# Mutating a minibinder against Bradyrhizobium RidA

The target is the enamine deaminase RidA from Bradyrhizobium.

Target sequence: MVKRILPYEGLLHEVVEHAGVLYIGGIVPEDTSQDMSGQANDVLGQLSRLLDTLGSDMANVLQVTIFMTDLSEKAAFNAAWKAHFAGAHLPARAAVGVADLGPDVKLEMTAIAARVGAA

Starting binder: GRLFDLENGDGYAAAAFIKKLDPDHVRVSIAVRDKKAKSKGRRRRIKFKTLRVSKDDSPEDVVEFLLEHFGNRDEALRELLARIIDLALEALR

Structure prediction before any mutation:
Amino acid sequence: MVKRILPYEGLLHEVVEHAGVLYIGGIVPEDTSQDMSGQANDVLGQLSRLLDTLGSDMANVLQVTIFMTDLSEKAAFNAAWKAHFAGAHLPARAAVGVADLGPDVKLEMTAIAARVGAA
Amino acid sequence: GRLFDLENGDGYAAAAFIKKLDPDHVRVSIAVRDKKAKSKGRRRRIKFKTLRVSKDDSPEDVVEFLLEHFGNRDEALRELLARIIDLALEALR
């Protein structure tokens, strides 16, 4: 059965769960006044808190896609990234350059995670 | 632990993960979205709170604490949080 969680304006759900897998919609920074390091910590913190409310955690993240408007800032993103994942739990990842994510938004991130204890 | 998804009309949507810690305590992790909040940049769209609830806590006091944390004393939010806390306390019965 497909579970659809946190609906938004008739356009999407923030999370769809099926067979113990969590498909997480795009997360953007809440505070876009920060540099890449700050916006990355914002987004990764949101992911961590969302996973906690879904019965998961960062160690169960399977795949992450990151969209950035300026790939020259990737090193700053990678530093924040490494602070949020233990090395043994690094997920599959792609970081991709895009033209625009809206005013002052430096990155958007999507994720797929396993629910803890799903058989 | 158990995952609940809740909403009330045009007001709020929530997810809650409720995990019994011991016979007297439950951990409640809550994500709440105000459906009427502006969507630009997704700021103020999802707010999070995790707390430990004791079987001896007043449900009304816990809900009031959460309303202060989320910064909104909206009746729709109060109703949603009350449903979450009732579910949490059911796990201890």

All structures and binding outcomes here are computed predictions, not measurements.

## R43Q and F48L

Binder loop residue R43 rests against target E30, and strand residue F48 against target R49 and L50. In this mutant, the predicted interaction is weakened. Q43 and L48 keep those neighbors and add others, but binder L3, D5 and A13 lose contacts, suggesting that the sheet sits less snugly.

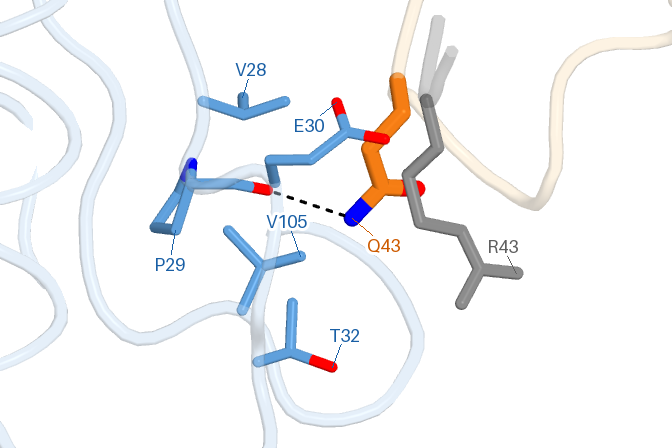
R43Q near target V28, P29 and E30, with the old binder overlaid on the new pose (old side chain gray, new orange, target blue). Here and below, any dashes link polar atoms that lie close in one sampled model; a bond that most other predictions lack is treated as absent in the text.

## I30S, R33V and I46Y

Binder I30 grazes target T53, and I46 touches E14. Binder R33 lies against target Y8, salt-bridges E14 and hydrogen-bonds to the L6 and P7 backbone. Judged against the running best, the modelled hold is far looser. Y46 gains a hydrogen bond to target E14, but V33 is too short to replace arginine's contacts, a plausible cause.

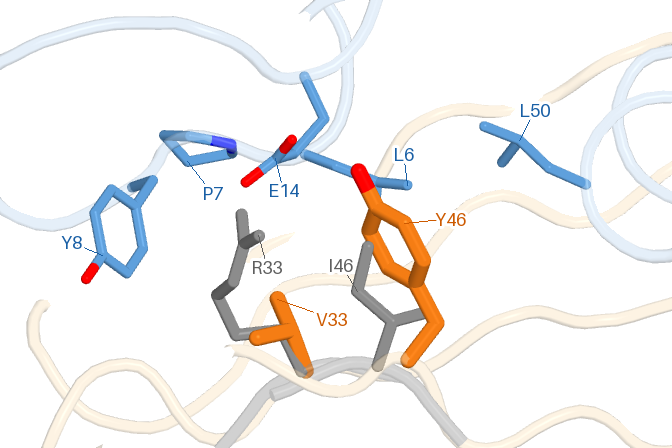
R33V and I46Y near target L6, P7, Y8 and E14.

## L3V, R33D, S39D and R44Q

Binder L3 touches target L54, R33 pairs with E14, S39 brushes Y8, and R44's backbone hydrogen-bonds to E30. Together, these mutations are predicted to strongly disfavor binding. V3 keeps its contact, while D39 and Q44 contribute little. D33 puts a negative charge beside target E14, probably replacing attraction with repulsion.

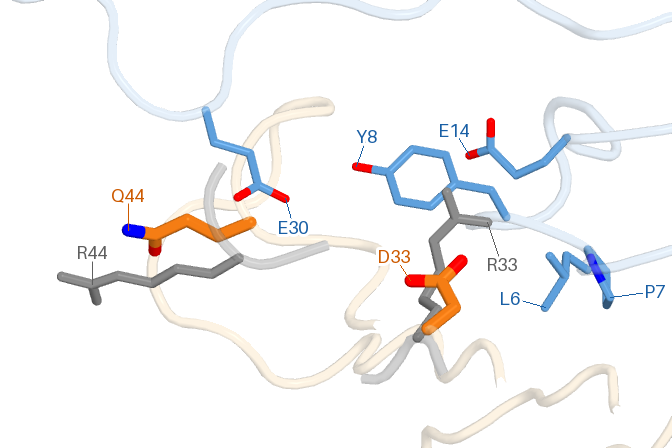
R33D and R44Q near target Y8, E14 and E30.

## S29A and F48V

Binder S29 hydrogen-bonds to target D52 and touches T53, while F48 covers R49 and L50. This mutant should bind less avidly than the running best. A29 gives up the hydrogen bond, and V48 no longer reaches target L50. Either could matter, though this is the second setback involving a smaller residue 48.

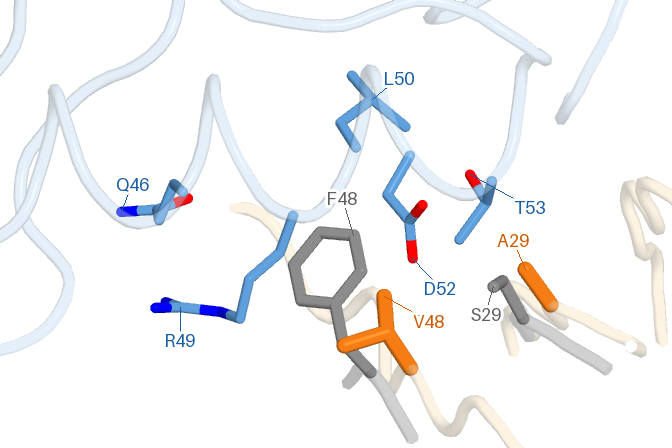
F48V and S29A near target R49, L50, D52 and T53.

## D5W, A14V and R45I

Binder D5 touches target I5, A14 skims L6, and R45 hydrogen-bonds to Y8. The predicted grip is about as tight as before. W5 adds target K3, V14 remains peripheral, and I45 shifts to E30. A new salt bridge from binder R44 to target E108 may offset lost hydrogen bonds. The starting binder remains the running best.

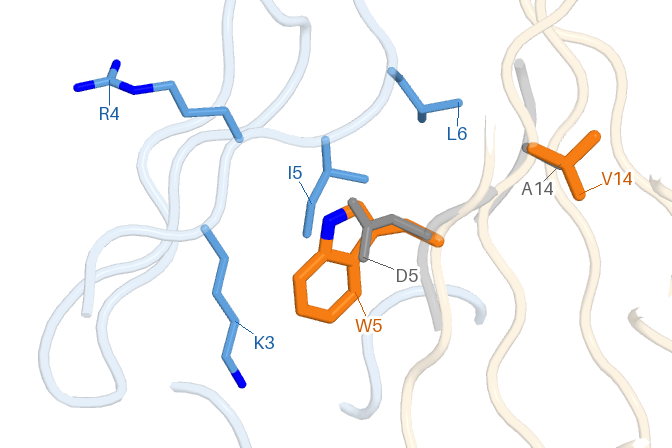
D5W and A14V near target K3, I5 and L6.

## A37L, R43Y and F48L

Binder A37 has no stable partner, R43 touches target E30, and F48 meets R49 and L50. Predicted affinity is much lower. L37 finds no partner either, and Y43 only grazes target V28. As in the earlier F48L mutant, binder L3 and D5 lose their contacts, hinting that phenylalanine helps seat the sheet.

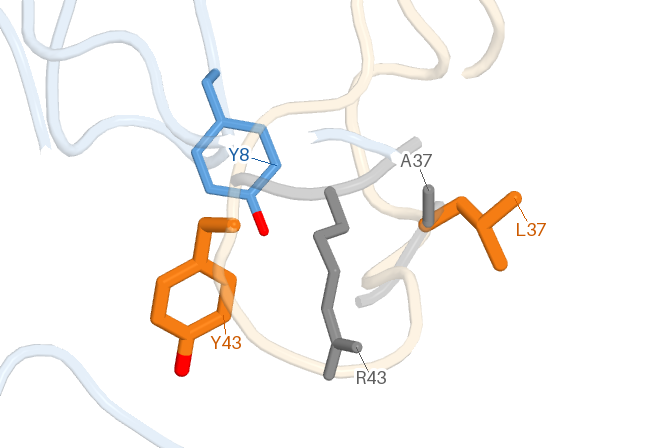
R43Y and A37L near target Y8, with the old binder overlaid on the new pose.

## E7R, R33M and R43H

Binder E7 brushes target P7, R33 bridges to E14, and R43 touches E30. The modelled interaction is preserved, leaving the running best unchanged. R7 hydrogen-bonds to the target's R4 backbone, and H43 meets V28. M33 lies along target L6, P7, Y8 and E14, so reach may matter more here than positive charge, although R7 could be compensating.

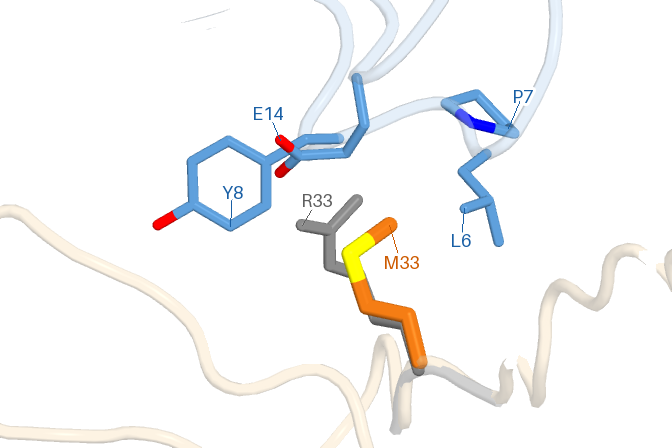
R33M near target L6, P7, Y8 and E14.

## L3W, A31Q and R45F

Binder L3 contacts target L54, A31 faces T53, and R45 bonds to Y8. The predicted hold is far looser than the running best's. No reliable pose emerges, so the new contacts cannot be read. Crowding at binder position 3 or 31 is one possibility.

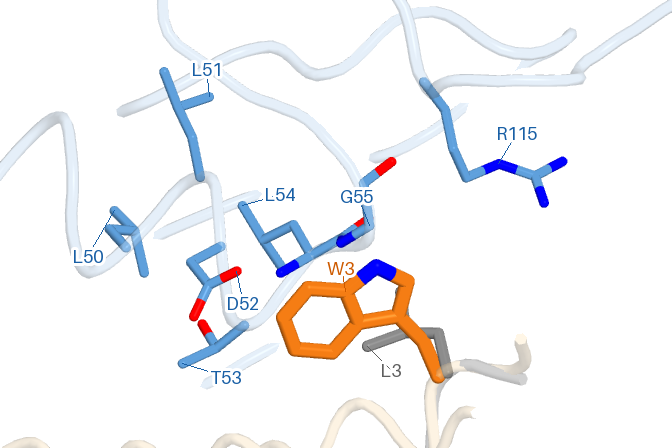
L3W near target L54 and R115, with the mutant overlaid on the earlier pose.

## A14M, S29L and I30T

Binder A14 and I30 lie at the fringes of target L6 and T53, respectively, and S29 hydrogen-bonds to D52. This combination is predicted to disfavor binding. M14 and T30 stay marginal. L29 still touches target D52, but binder R27 loses its salt bridge to that aspartate, perhaps because leucine crowds the pair.

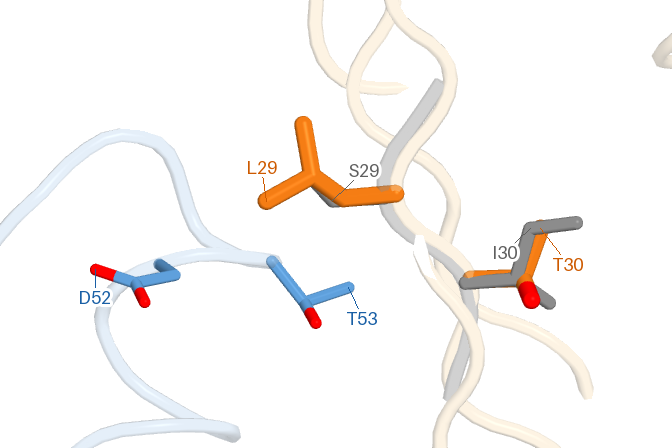
S29L and I30T near target D52 and T53.

## A15V, F17Y and S29A

Binder A15 touches target L6, F17 lies over T53 and G55, and S29 bonds to D52. This mutant should bind more avidly and becomes the running best. Y17 and A29 keep their neighbors, while V15 reaches target I5, L6 and L54. Filling that hydrophobic patch probably helps, and the serine hydrogen bond appears dispensable.

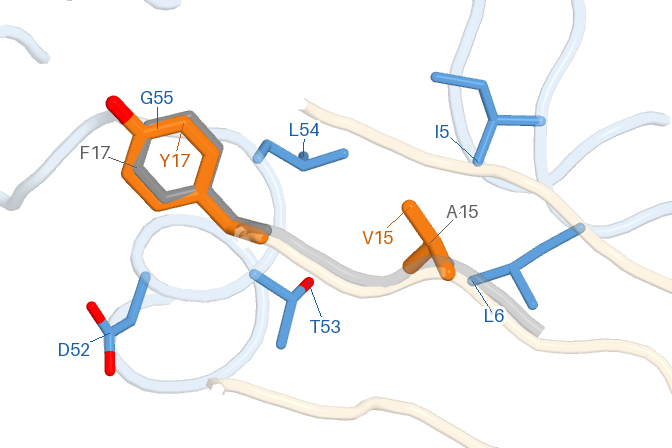
F17Y and A15V near target I5, L6, T53, L54 and G55.

## L3M and L87E

In the running best, binder L3 touches target L54 and R115, while helix residue L87 sits away from the interface. The modelled grip is tighter, and both mutations carry forward. M3 spans target K3, I5 and L54, so its flexible chain likely extends the packing beside binder V15. E87 makes no lasting contact.

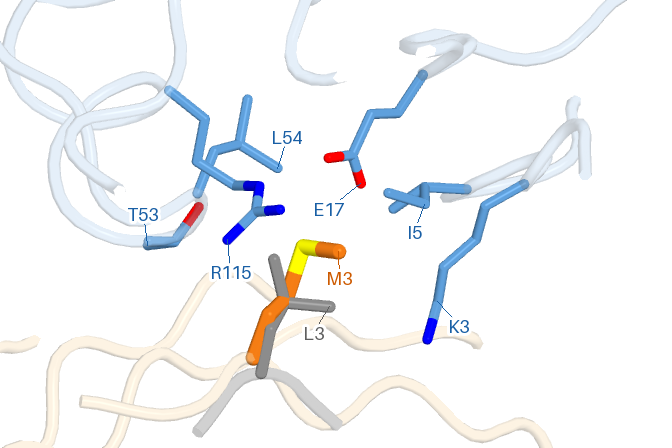
L3M near target K3, I5, L54 and R115.

## A31H and R44Y

Binder A31 faces target T53, and R44 now salt-bridges E14 and hydrogen-bonds to the G26 backbone. Predicted affinity falls sharply. Y44 loses those interactions, while H31 presses against target L6, L50 and T53. Histidine may be too large for this spot, but the lost arginine could equally be responsible.

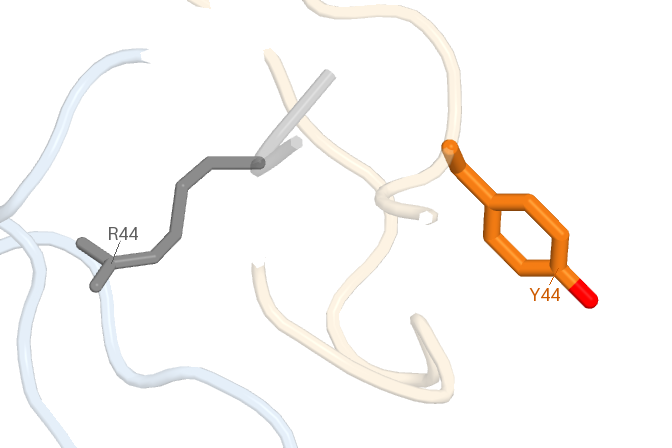
R44Y, with the old binder overlaid on the new pose and no target residue close enough to draw.

## A13K and A31G

Binder A13 nestles against target L6 and P7, and A31 against T53. The predicted interaction is greatly weakened. K13 retains only P7, G31 scarcely reaches T53, and binder V15 loses target L54. Alanine's methyl group seems to fit these close approaches, where lysine may be too long and glycine too small.

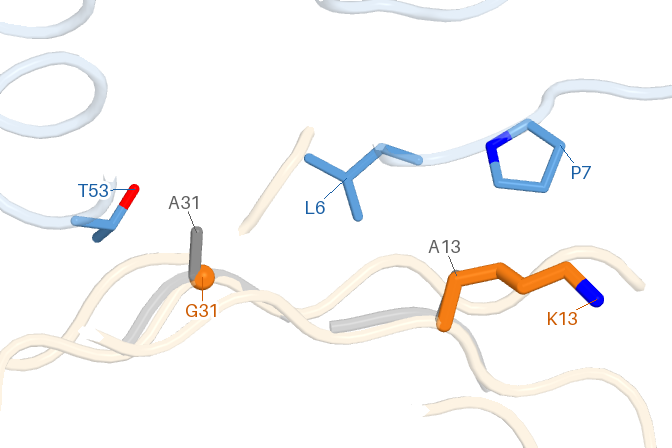
A13K and A31G near target L6, P7 and T53.

## M3I, E7Q, A14Y and Y17D

Binder M3 spans target K3, I5 and L54, and Y17 covers T53 and G55. Binder E7 and A14 skim target P7 and L6, respectively. The computed hold is far looser. I3 and Q7 disengage, Y14 stays peripheral, and D17 keeps only T53. Lost packing at positions 3 and 17 is the likely cost.

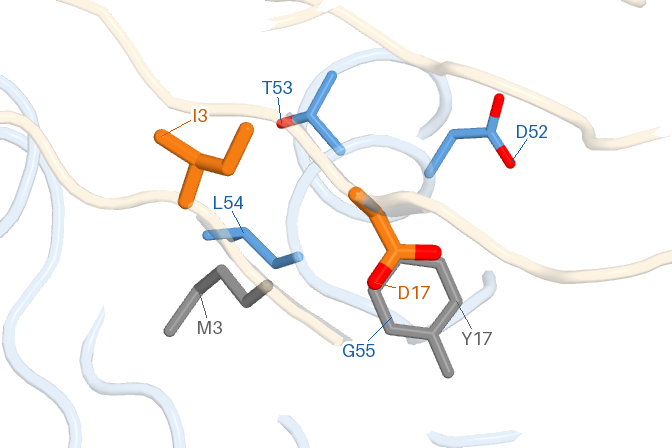
M3I and Y17D near target T53, L54 and G55, with the old binder overlaid on the new pose.

## L21V, H25T, D34W and F65A

None of these four binder residues touches the target consistently. Applied to the running best, the mutations are predicted to favor binding, and all carry forward. Their own contacts do not explain this, since only W34 even brushes target Y8. The effect may be indirect: binder K35 now touches target P7 and forms a backbone hydrogen bond with E9, although binder R33 loses its backbone partners.

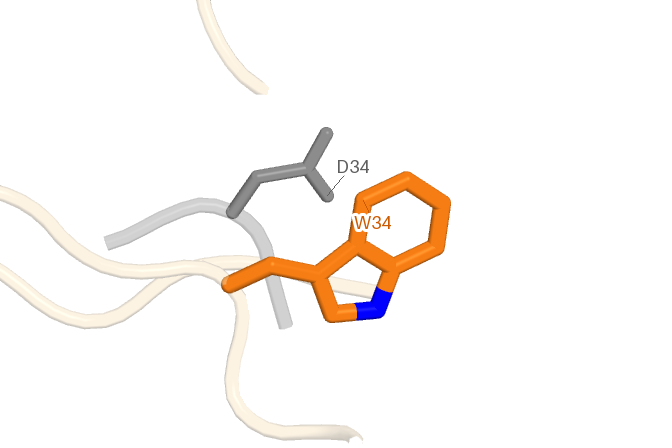
D34W, with no target residue close enough to draw.

## D5T, V15A and T25H

Binder D5 now salt-bridges target K3 and touches I5, V15 meets I5, L6 and L54, and T25 has no partner. This mutant should bind less avidly than the running best. T5 loses the salt bridge, A15 reaches only L6, and H25 stays clear. The reversion supports a role for valine without isolating it.

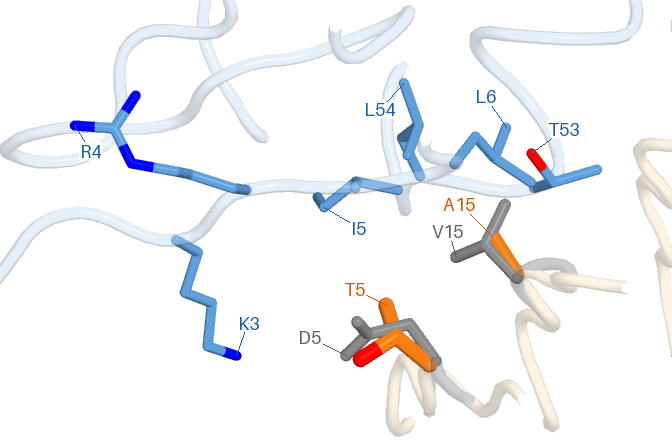
V15A and D5T near target K3, I5, L6 and L54.

## D5M and V15F

Binder D5 pairs with target K3, and V15 sits among I5, L6 and L54. The predicted grip is much looser. M5 forfeits the salt bridge. F15 adds target T53, but binder M3 loses I5 and L54, suggesting that the ring displaces its neighbor.

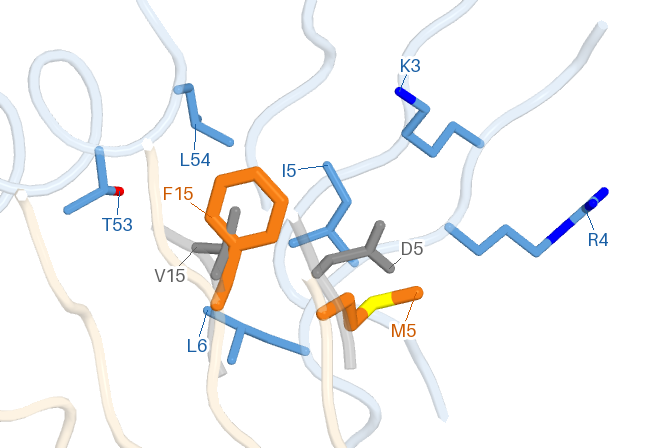
V15F and D5M near target K3, I5, L6, T53 and L54.

## The final binder

The best design carries L3M, A15V, F17Y, L21V, H25T, S29A, D34W, F65A and L87E. It is predicted to bind far better than the start, with a confidently modelled interface.

Final sequence: GRMFDLENGDGYAAVAYIKKVDPDTVRVAIAVRWKKAKSKGRRRRIKFKTLRVSKDDSPEDVVEALLEHFGNRDEALRELLARIIDEALEALR

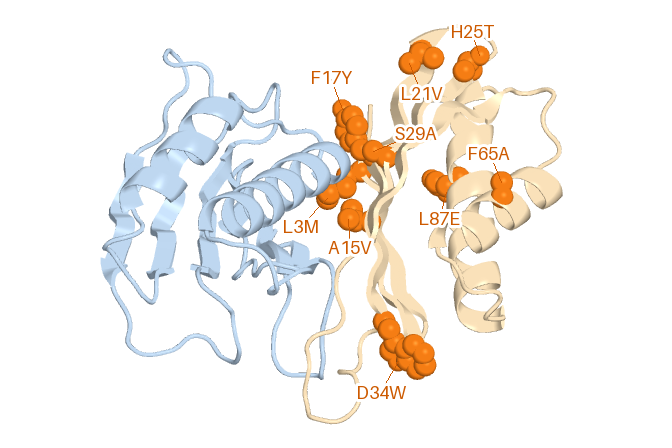
The final complex, with the target pale blue, the binder pale orange and mutated side chains as orange spheres.

## What this target wants

The predictions favor a binder sheet fitted closely to the target's I5, L6 and L54 patch and neighboring T53, though no mutation was tested alone. On the binder, that means flexible methionine at 3, medium-sized valine at 15, alanine at 13 and 31, a small residue at 29, and aromatics at 17 and 48.

Around this center, the model favors complementary charges: binder D5 with target K3, R27 with D52, R33 with E14, and R45 with E30. Position 33 seems to need length, with methionine tolerated. Backbone hydrogen bonds from binder K35 and A37 to target E9, and from R44 to Y8, secure the loop.

The predictions argue against short or acidic residues at 33, aspartate at 17, smaller residues at 48, and extra bulk at 13, 15, 29 or 31, even where it adds contacts.